Substitutions in an antibody Fv against a Halopseudomonas DUF3509 protein

The target was a DUF3509 domain-containing protein from Halopseudomonas: MIRLTAVSQQLLAHQLKSPGSFLTVLQRHTGERIRALLTTERQGDRISLTLRAHGTVNSTSLPAKQAETTLKRRAQRWIEDCANGRLECAA

The starting Fv, with its heavy chain (HC) and light chain (LC) each numbered sequentially, was: VH: QVQLVQSGAEVKKPGSSVKVSCKASGGSFNIYIVSWVRQAPGQGLEYLGEVIQQTGETNYNKKFKGRVTITADKSTSTAYMELSSLRSEDTAVYYCARDKVTRYSVGFSIVYWGQGTMVTVSS VL: DVVMTQSPLSLPVTLGQPASISCRSSQSLKRSGGGTKLNWFQQRPGQSPRRLIYKVSNRDSGVPDRFSGSGSGTDFTLKISRVEAEDVGVYYCMQIQYPPDTFGQGTKLEIK

Folding the sequences together gives this model.
């Protein structure tokens, strides 16, 4: 299972408030680290997320009107689904 | 077009510390990883660790048992490597290197190298 | 740690002839979905290293097409189809698949 590092989770919270691009780090329980470029952009009442990893580009859009913790949780889940190769990432 | 310029050579006594700087210039995209690699005289290359310049997040080779500290100064596009409790076997050329990341391509692989910094530990 | 073992350690080659350098990892570098993160570097005398090949077989920009990489799993090869005088130096493989990043011990290529 590939998960965001604690540092990247904190950066995600910031990036959802202040759109931009950050190099995001995920880690497998075995210690392997995976790096991706996460770009967020505010588009009206939505936030678009684009995740660029080596060989893949995935995008999604989330409603901006939510509690900050809910928005972060949904964004984090989507990022981790992309890193784990789940179909939910492509939707 | 990316250039990495390192601080000058150092001569140190055993037990002291050294801090080497690596300033990045050029390029149009400001998100990258700076890695540190050393090479003892006549020997091969050895990885020390890395820092994400933008965020300060690090990853270290455990061989150095906490003796290495790698940092980033976001405002100056400069990374630093500090090695403490120096021993004679730490005598080496220390290189910084960075990957090639653009808004369209993410590669996690050392491409650009600094000129190297000779650190001599003399007892 | 993943140990990278190169052979030969010294490689004298006649100008214009092919050269082949082997790199073997202590564990498989296969990984689903991401490709194999095995790179090759050249270090000419007195210079910083230069990346030649990334992800097993991809040449960097400006690297002559006489250089090629191949392999999978634990066995990897760098080939130079026709050695030129400028190819003198030490060649290193490097894996970045499993932390910490590790290099092979190097192969010194010389013209005999």
């Amino acid at each position: 299972m590939i998960r965001l590092t604690a540092v990247s989770q904190q950066l995600l919270a910031h990036q959802l408030k202040s759109p931009g691009s950050f190099l995001t780090v995920l880690q497998r329980h075995t210690g392997e680290r995976i790096r991706a470029l996460l770009t967020t952009e505010r588009q009206g009442d939505r936030i678009s997320l684009t995740l660029r990893a080596h060989g893949t580009v995935n995008s999604t859009s989330l409603p901006a009107k939510q509690a900050e913790t809910t928005l972060k949780r949904r964004a984090q889940r989507w990022i981790e689904d992309c890193a784990n190769g789940r179909l939910e990432c492509a939707a | 077009q990316v250039q990495l310029v390192q601080s000058g050579a150092e001569v140190k006594k055993p037990g002291s510390s050294v801090k080497v700087s690596c300033k990045a210039s050029g390029g149009s995209f400001n998100i990258y990883i700076v890695s540190w690699v050393r090479q003892a005289p006549g020997q091969g290359l050895e990885y020390l660790g890395e820092v994400i310049q933008q965020t300060g997040e690090t990853n270290y080779n455990k061989k150095f048992k906490g003796r290495v500290t790698i940092t980033a100064d976001k405002s100056t596009s400069t990374a630093y490597m500090e090695l403490s409790s120096l021993r004679s076997e730490d005598t080496a050329v220390y290189y910084c290197a960075r990957d090639k990341v653009t808004r369209y391509s993410v590669g996690f692989s050392i491409v650009y190298w600094g000129q190297g910094t000779m650190v001599t530990v003399s007892s | 740690d993943v140990v990278m073992t190169q052979s030969p350690l010294s490689l004298p080659v006649t100008l214009g002839q092919p050269a082949s350098i082997s790199c073997r990892s202590s564990q498989s570098l296969k990984r689903s979905g991401g490709g194999t993160k095995l790179n090759w570097f050249q270090q000419r005398p007195g210079q910083s290293p230069r990346r030649l090949i990334y992800k097993v077989s991809n040449r960097d920009s400006g690297v002559p097409d006489r250089f090629s990489g191949s392999g999978s799993g634990t066995d990897f090869t760098l080939k130079i189809s026709r050695v030129e005088a400028e190819d003198v130096g030490v060649y290193y493989c490097m894996q970045i698949q499993y932390p910490p990043d590790t290099f092979g011990q190097g192969t010194k290529l010389e013209i005999k």

All structures and binding outcomes here were predicted computationally, and none was measured.

The first variant was HC N59->L + LC P99->L, and its predicted effect on binding was strongly detrimental. In the starting design, which served as the template, HC N59 in CDR-H2 lay against target R33 and LC P99 in CDR-L3 against target G31. With both leucines present the Fv could not be placed reliably, and neither substitution could be blamed individually.

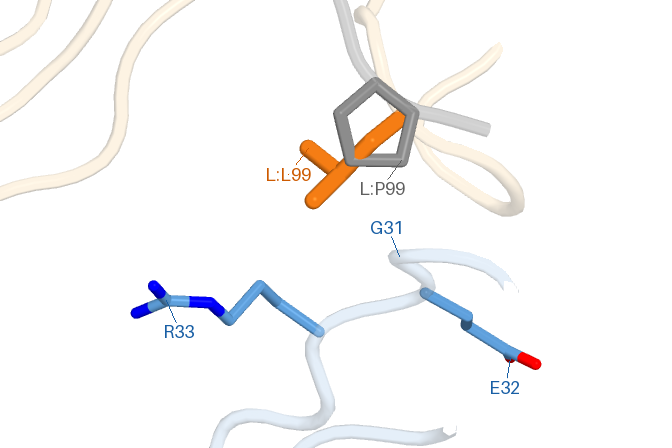
LC P99->L near target G31, E32 and R33, with the old side chain in gray, the new one in orange and target residues in blue. The close-ups each come from a single predicted structure, whose polar contacts are dashed; the text counts only contacts that most of the models share.

The binder bearing HC F29->I was predicted to underperform the template by a wide margin. This CDR-H1 phenylalanine had rested on target L37, and the variant had no dependable binding mode. Isoleucine is also hydrophobic, so the reach or flat shape of the ring probably mattered.

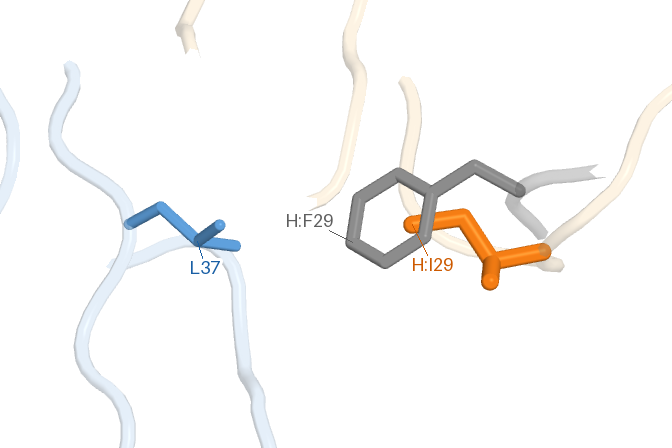
HC F29->I beside target L37.

HC Y104->Q + LC P99->Y made predicted binding little different. HC Q104 in CDR-H3 only grazed target R52, as the tyrosine had. LC Y99 sat more loosely on target G31 than the proline, while HC F108 picked up target A36. Neither original side chain seemed essential, but the template stayed as it was.

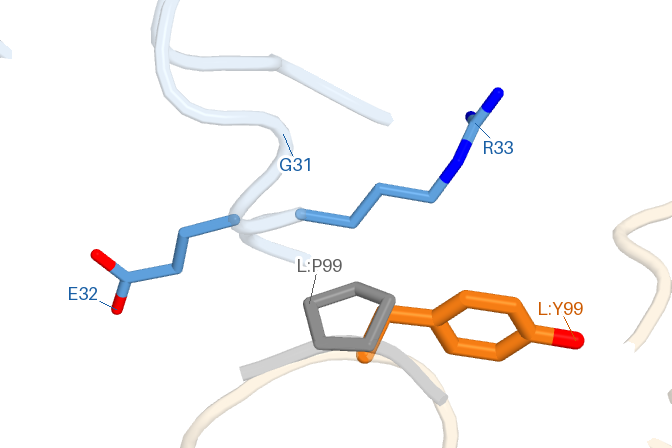
LC P99->Y with target G31, E32 and R33.

The computed effect of HC I52->P was detrimental. The isoleucine in CDR-H2 had made hydrophobic contact with target L23, and no trustworthy pose emerged for the variant. Proline is shorter and restricts the backbone, so lost packing or a distorted loop could have been responsible.

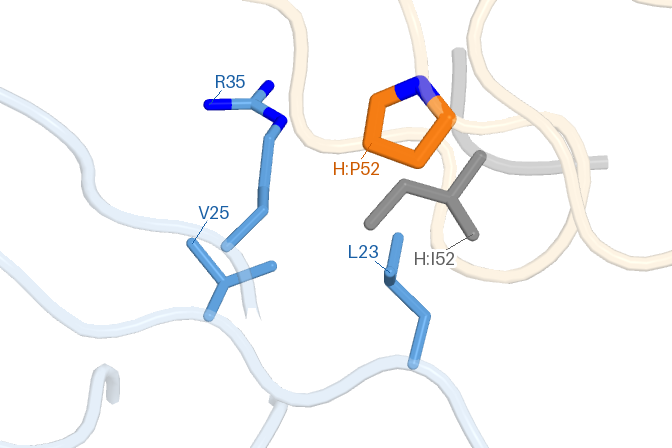
HC I52->P near target L23, V25 and R35.

With LC R31->K, the binder was predicted to perform like the template. The CDR-L1 arginine had packed against target E32 and formed a salt bridge with it, but also sat near the positive charge of target R28. Lysine only brushed E32. Losing an attraction and a repulsion together may have evened out, and the substitution was not kept.

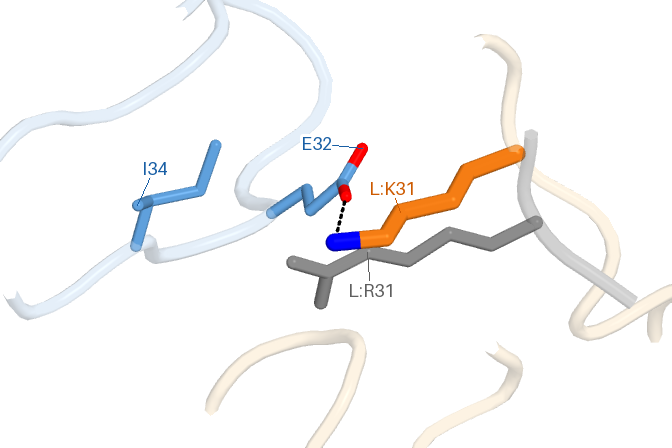
LC R31->K next to target E32 and I34.

HC I52->T + HC Y104->R made predicted binding much weaker. HC I52 had leaned on target L23, HC Y104 had only skimmed target R52, and the variant's placement was too uncertain to read. A polar threonine would suit L23 less well, and arginine might repel R52, but the pair did not separate those possibilities.

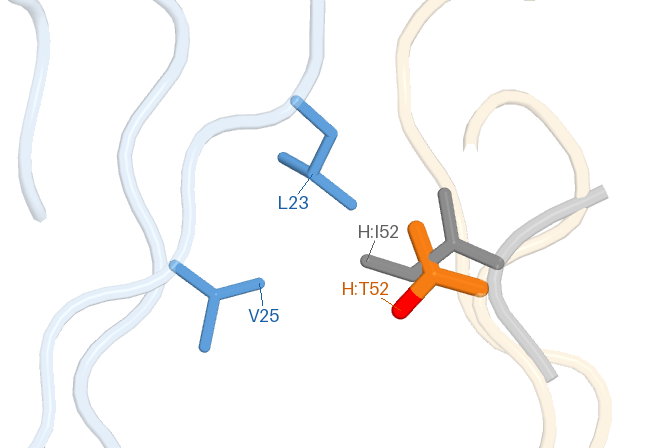
HC I52->T overlaid on the template's pose, with target L23 and V25.

The effect of HC Q54->M on modelled binding was severely detrimental. The CDR-H2 glutamine had hydrogen-bonded to the backbone of target S21 and L23 while lying against F22. Methionine gave no convincing complex. It has a similar length but no amide, which suggested that this target strand needed a hydrogen-bonding partner.

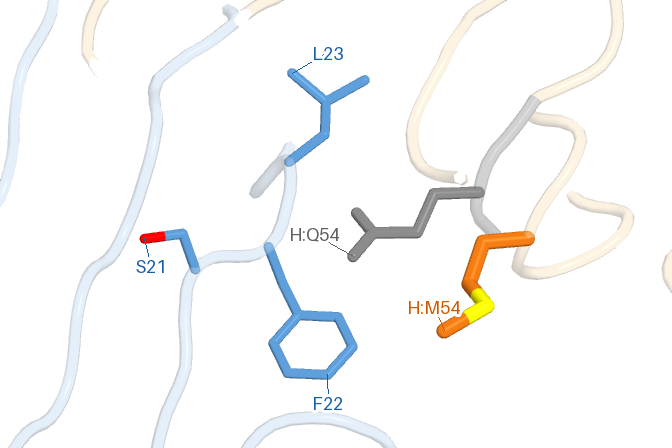
HC Q54->M alongside target S21, F22 and L23.

The binder bearing LC K37->E + LC I96->D outperformed the template in the prediction and replaced it. Neither old residue had held a steady contact. LC E37 in CDR-L1 now packed against and hydrogen-bonded to target H54, while LC D96 in CDR-L3 lightly touched target R33 and R35. Extra negative charge plausibly suited this arginine-rich surface, although neither substitution was tested alone.

Other contacts shifted too. LC Q97 paired its backbone with that of target R33, HC F29 reached target S21, and HC F108 reached target A36. LC R31 was no longer close to target R28, and LC P99 came off target G31.

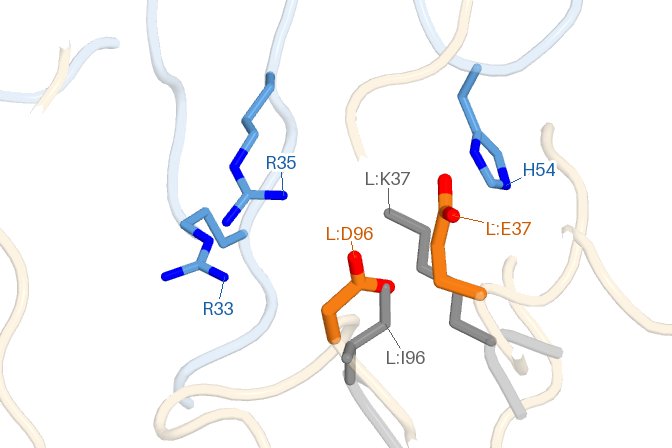
LC K37->E + LC I96->D with target R33, R35 and H54.

HC F29->D made computed binding far weaker. The ring had covered target S21 and L37 in this template, and the variant could not be positioned with confidence. A short, charged side chain is a poor partner for leucine, and together with the isoleucine result this pointed to a need for a large hydrophobic ring.

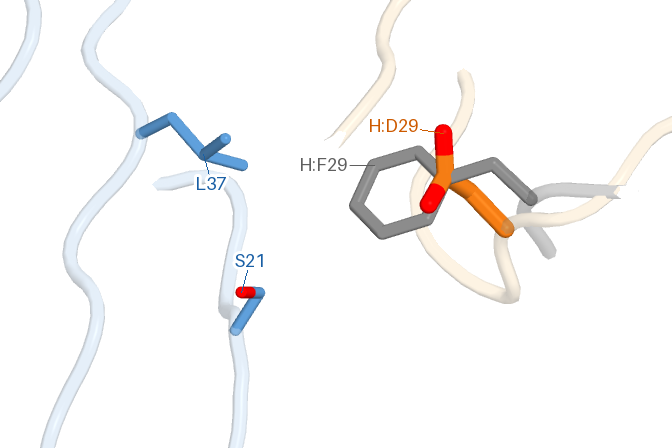
HC F29->D superimposed on the template's pose, near target S21 and L37.

LC R31->K was tried on the current template, and its predicted effect was strongly detrimental. Here the arginine had formed a salt bridge with target E32, hydrogen-bonded to target H54 and the R33 backbone, and packed against E32 and H54. Lysine kept only the packing on E32, presumably because its amine could not span the partners that a guanidinium group could. A substitution tolerated earlier had become costly in new surroundings.

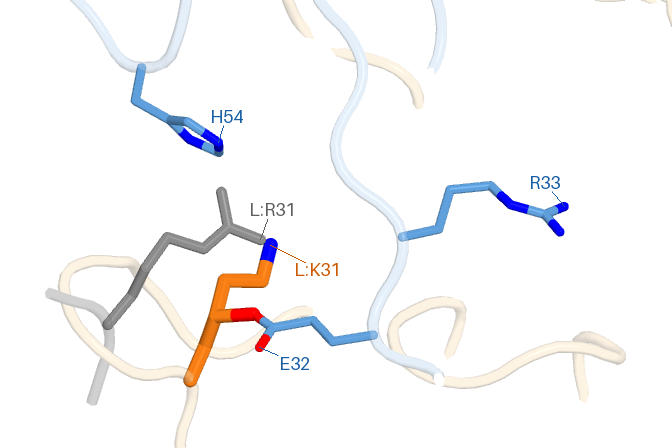
LC R31->K among target E32, R33 and H54.

The binder carrying HC T55->L was predicted to fall far below the template. The CDR-H2 threonine had sat against L11 on a target helix, and the variant had no reliable pose. Leucine would ordinarily suit such a neighbor, so its extra bulk may have been the problem.

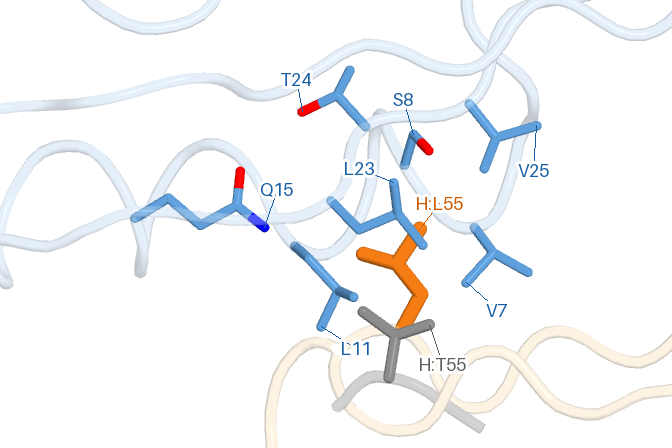
HC T55->L with nearby target residues including V7, S8, L11 and L23.

LC G33->Y made predicted binding stronger and was carried forward. The CDR-L1 glycine had made no lasting contact, whereas tyrosine lay across target I34 and A53 on the strands and C82 and A83 on a helix. The ring probably helped by covering a largely hydrophobic patch that glycine had no side chain to reach.

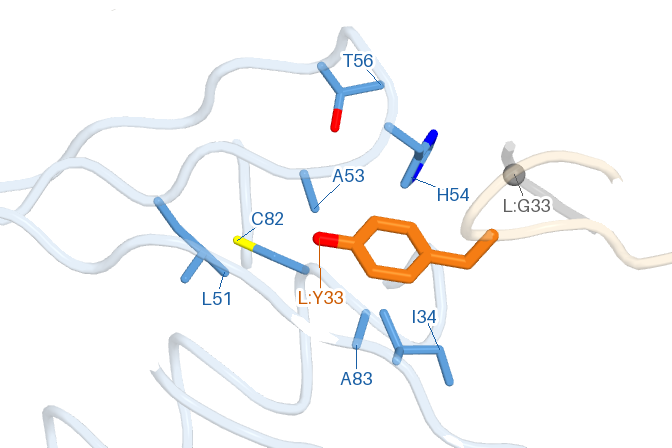
LC G33->Y with target residues including I34, A53, C82 and A83.

The modelled effect of HC R103->N + LC G34->T was very detrimental. In CDR-H3, HC R103 had made only glancing contact with target S21, L37 and R52, and asparagine still skimmed L37 and R52. In CDR-L1, LC T34 settled against target A53, where glycine had just brushed target H54. HC F108 gained a backbone hydrogen bond to target R35, but LC R31 lost its packing and salt bridge with target E32 and its bond to the target R33 backbone. That loss may have driven the result, though it could not be assigned to either substitution.

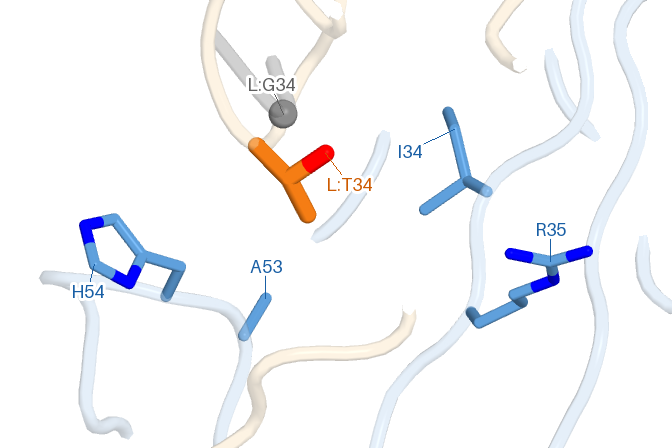
LC G34->T near target I34, R35, A53 and H54.

The binder bearing LC Q97->R was predicted to underperform the template. This CDR-L3 position kept its backbone hydrogen bond with target R33, and arginine added packing and a salt bridge with target E32. Elsewhere HC E57 gained target V25, while HC F29 lost target S21 and LC D96 lost its backbone bond to target R33. These mixed changes did not clearly explain the decline.

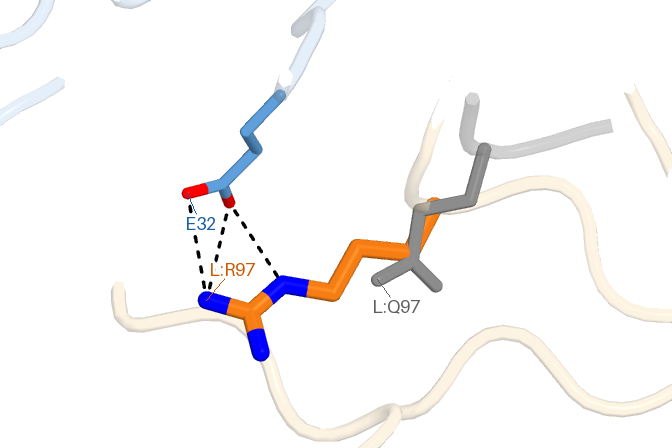
LC Q97->R beside target E32.

LC R31->Y + LC D96->T made computed binding weaker. Tyrosine rested on target H54, giving up the arginine's hold on target E32 and the R33 backbone, and threonine only grazed R33 where LC D96 had made a backbone hydrogen bond. LC S32 and Q97 gained hydrogen bonds to target E32 and LC Y33 reached target L51, but HC F29 and I31 both slipped off target L37. The new contacts apparently did not repay the losses, and each substitution's share was unknown.

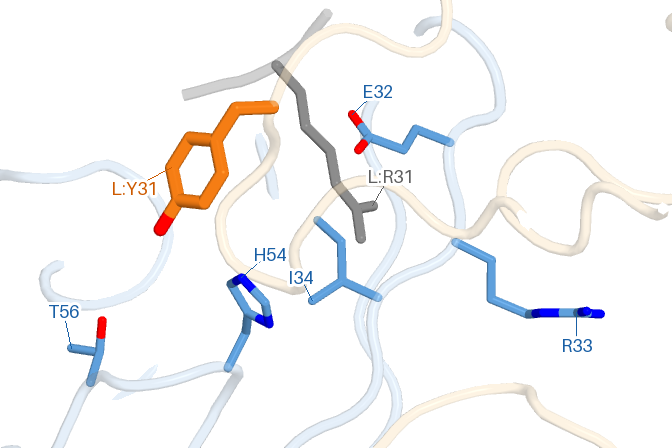
LC R31->Y with target E32, R33, I34, H54 and T56.

The predicted effect of LC P99->S was favorable, and it joined the template. Proline had been lying against target R33, whereas serine formed a backbone-to-backbone hydrogen bond with target G31. The gain came despite the loss of HC F29 packing on target S21, LC R31 packing on target E32, and the LC D96 backbone bond to target R33. Replacing proline frees a backbone NH, but leucine and tyrosine would have done so too. Serine's small size may have mattered, although those residues were tried with other substitutions on an earlier template.

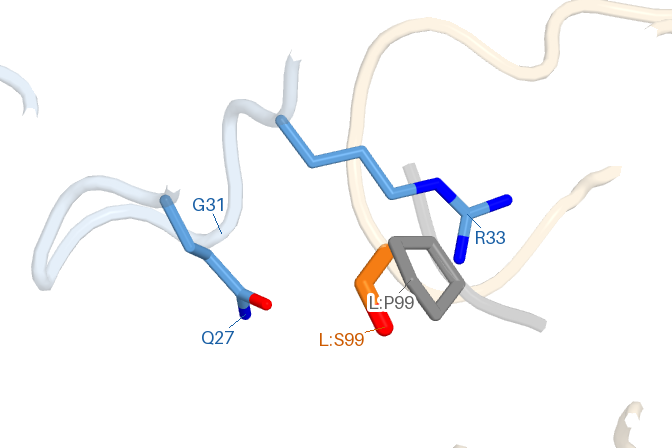
LC P99->S near target Q27, G31 and R33.

The binder bearing LC D101->A performed like the template in the prediction, and the aspartate was retained. Alanine gave up this CDR-L3 residue's salt bridge with target R33, and LC Y98 came off target G31. HC N59 and LC S99 gained packing against target R33, which may have compensated.

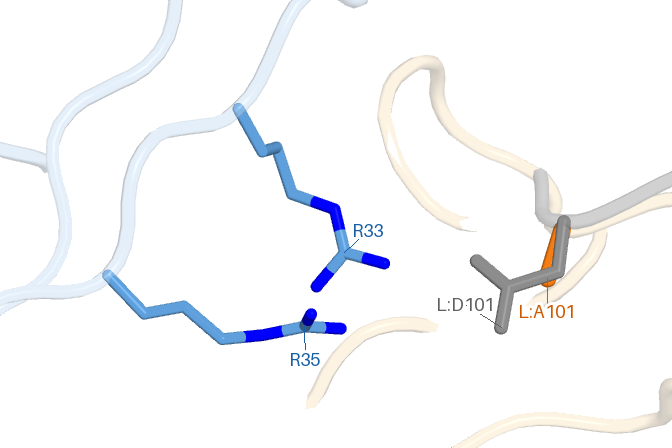
LC D101->A with target R33 and R35.

The best design overall carried LC G33->Y + LC K37->E + LC I96->D + LC P99->S and was predicted, with a confidently modelled interface, to bind far better than the start: VH: QVQLVQSGAEVKKPGSSVKVSCKASGGSFNIYIVSWVRQAPGQGLEYLGEVIQQTGETNYNKKFKGRVTITADKSTSTAYMELSSLRSEDTAVYYCARDKVTRYSVGFSIVYWGQGTMVTVSS VL: DVVMTQSPLSLPVTLGQPASISCRSSQSLKRSYGGTELNWFQQRPGQSPRRLIYKVSNRDSGVPDRFSGSGSGTDFTLKISRVEAEDVGVYYCMQDQYSPDTFGQGTKLEIK

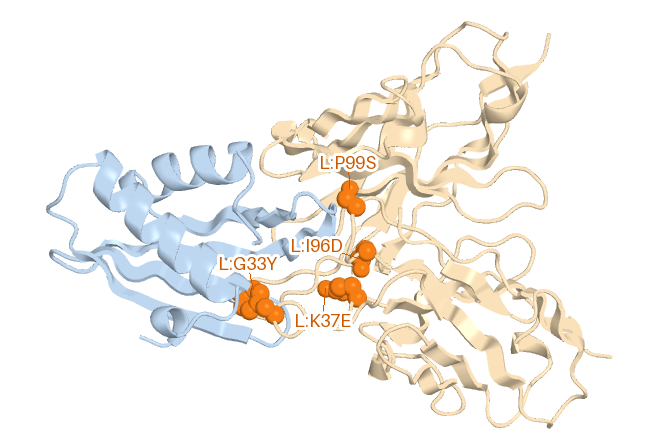
The whole final complex, with the target in pale blue, the binder in pale orange and side chains that differ from the start as orange spheres.

Against this target, the predictions favored hydrophobic cover around target L23 and L37, supplied by HC F29, I31, I33, I52, V106 and F108. They preferred an aromatic ring at HC 29, an aliphatic side chain at HC 52, an amide at HC 54 for the target's strand backbone, and a compact residue at HC 55 beside target L11.

On the light chain, they favored an aromatic at LC 33 over target I34, A53, C82 and A83, arginine at LC 31 for target E32 and the R33 backbone, and LC Q97 and S99 pairing with the backbone of target R33 and G31. The acidic LC E37 and D96 were favored as a pair. In the final model, target R33 and R35 were met by HC E50, LC D96 and LC D101, though the last appeared dispensable.

The predictions argued against isoleucine or aspartate at HC 29, proline at HC 52, removing the amide at HC 54, adding bulk at HC 55, and disturbing LC R31 once the acidic pair was present. They also disfavored arginine at LC 97, even though it formed a new salt bridge.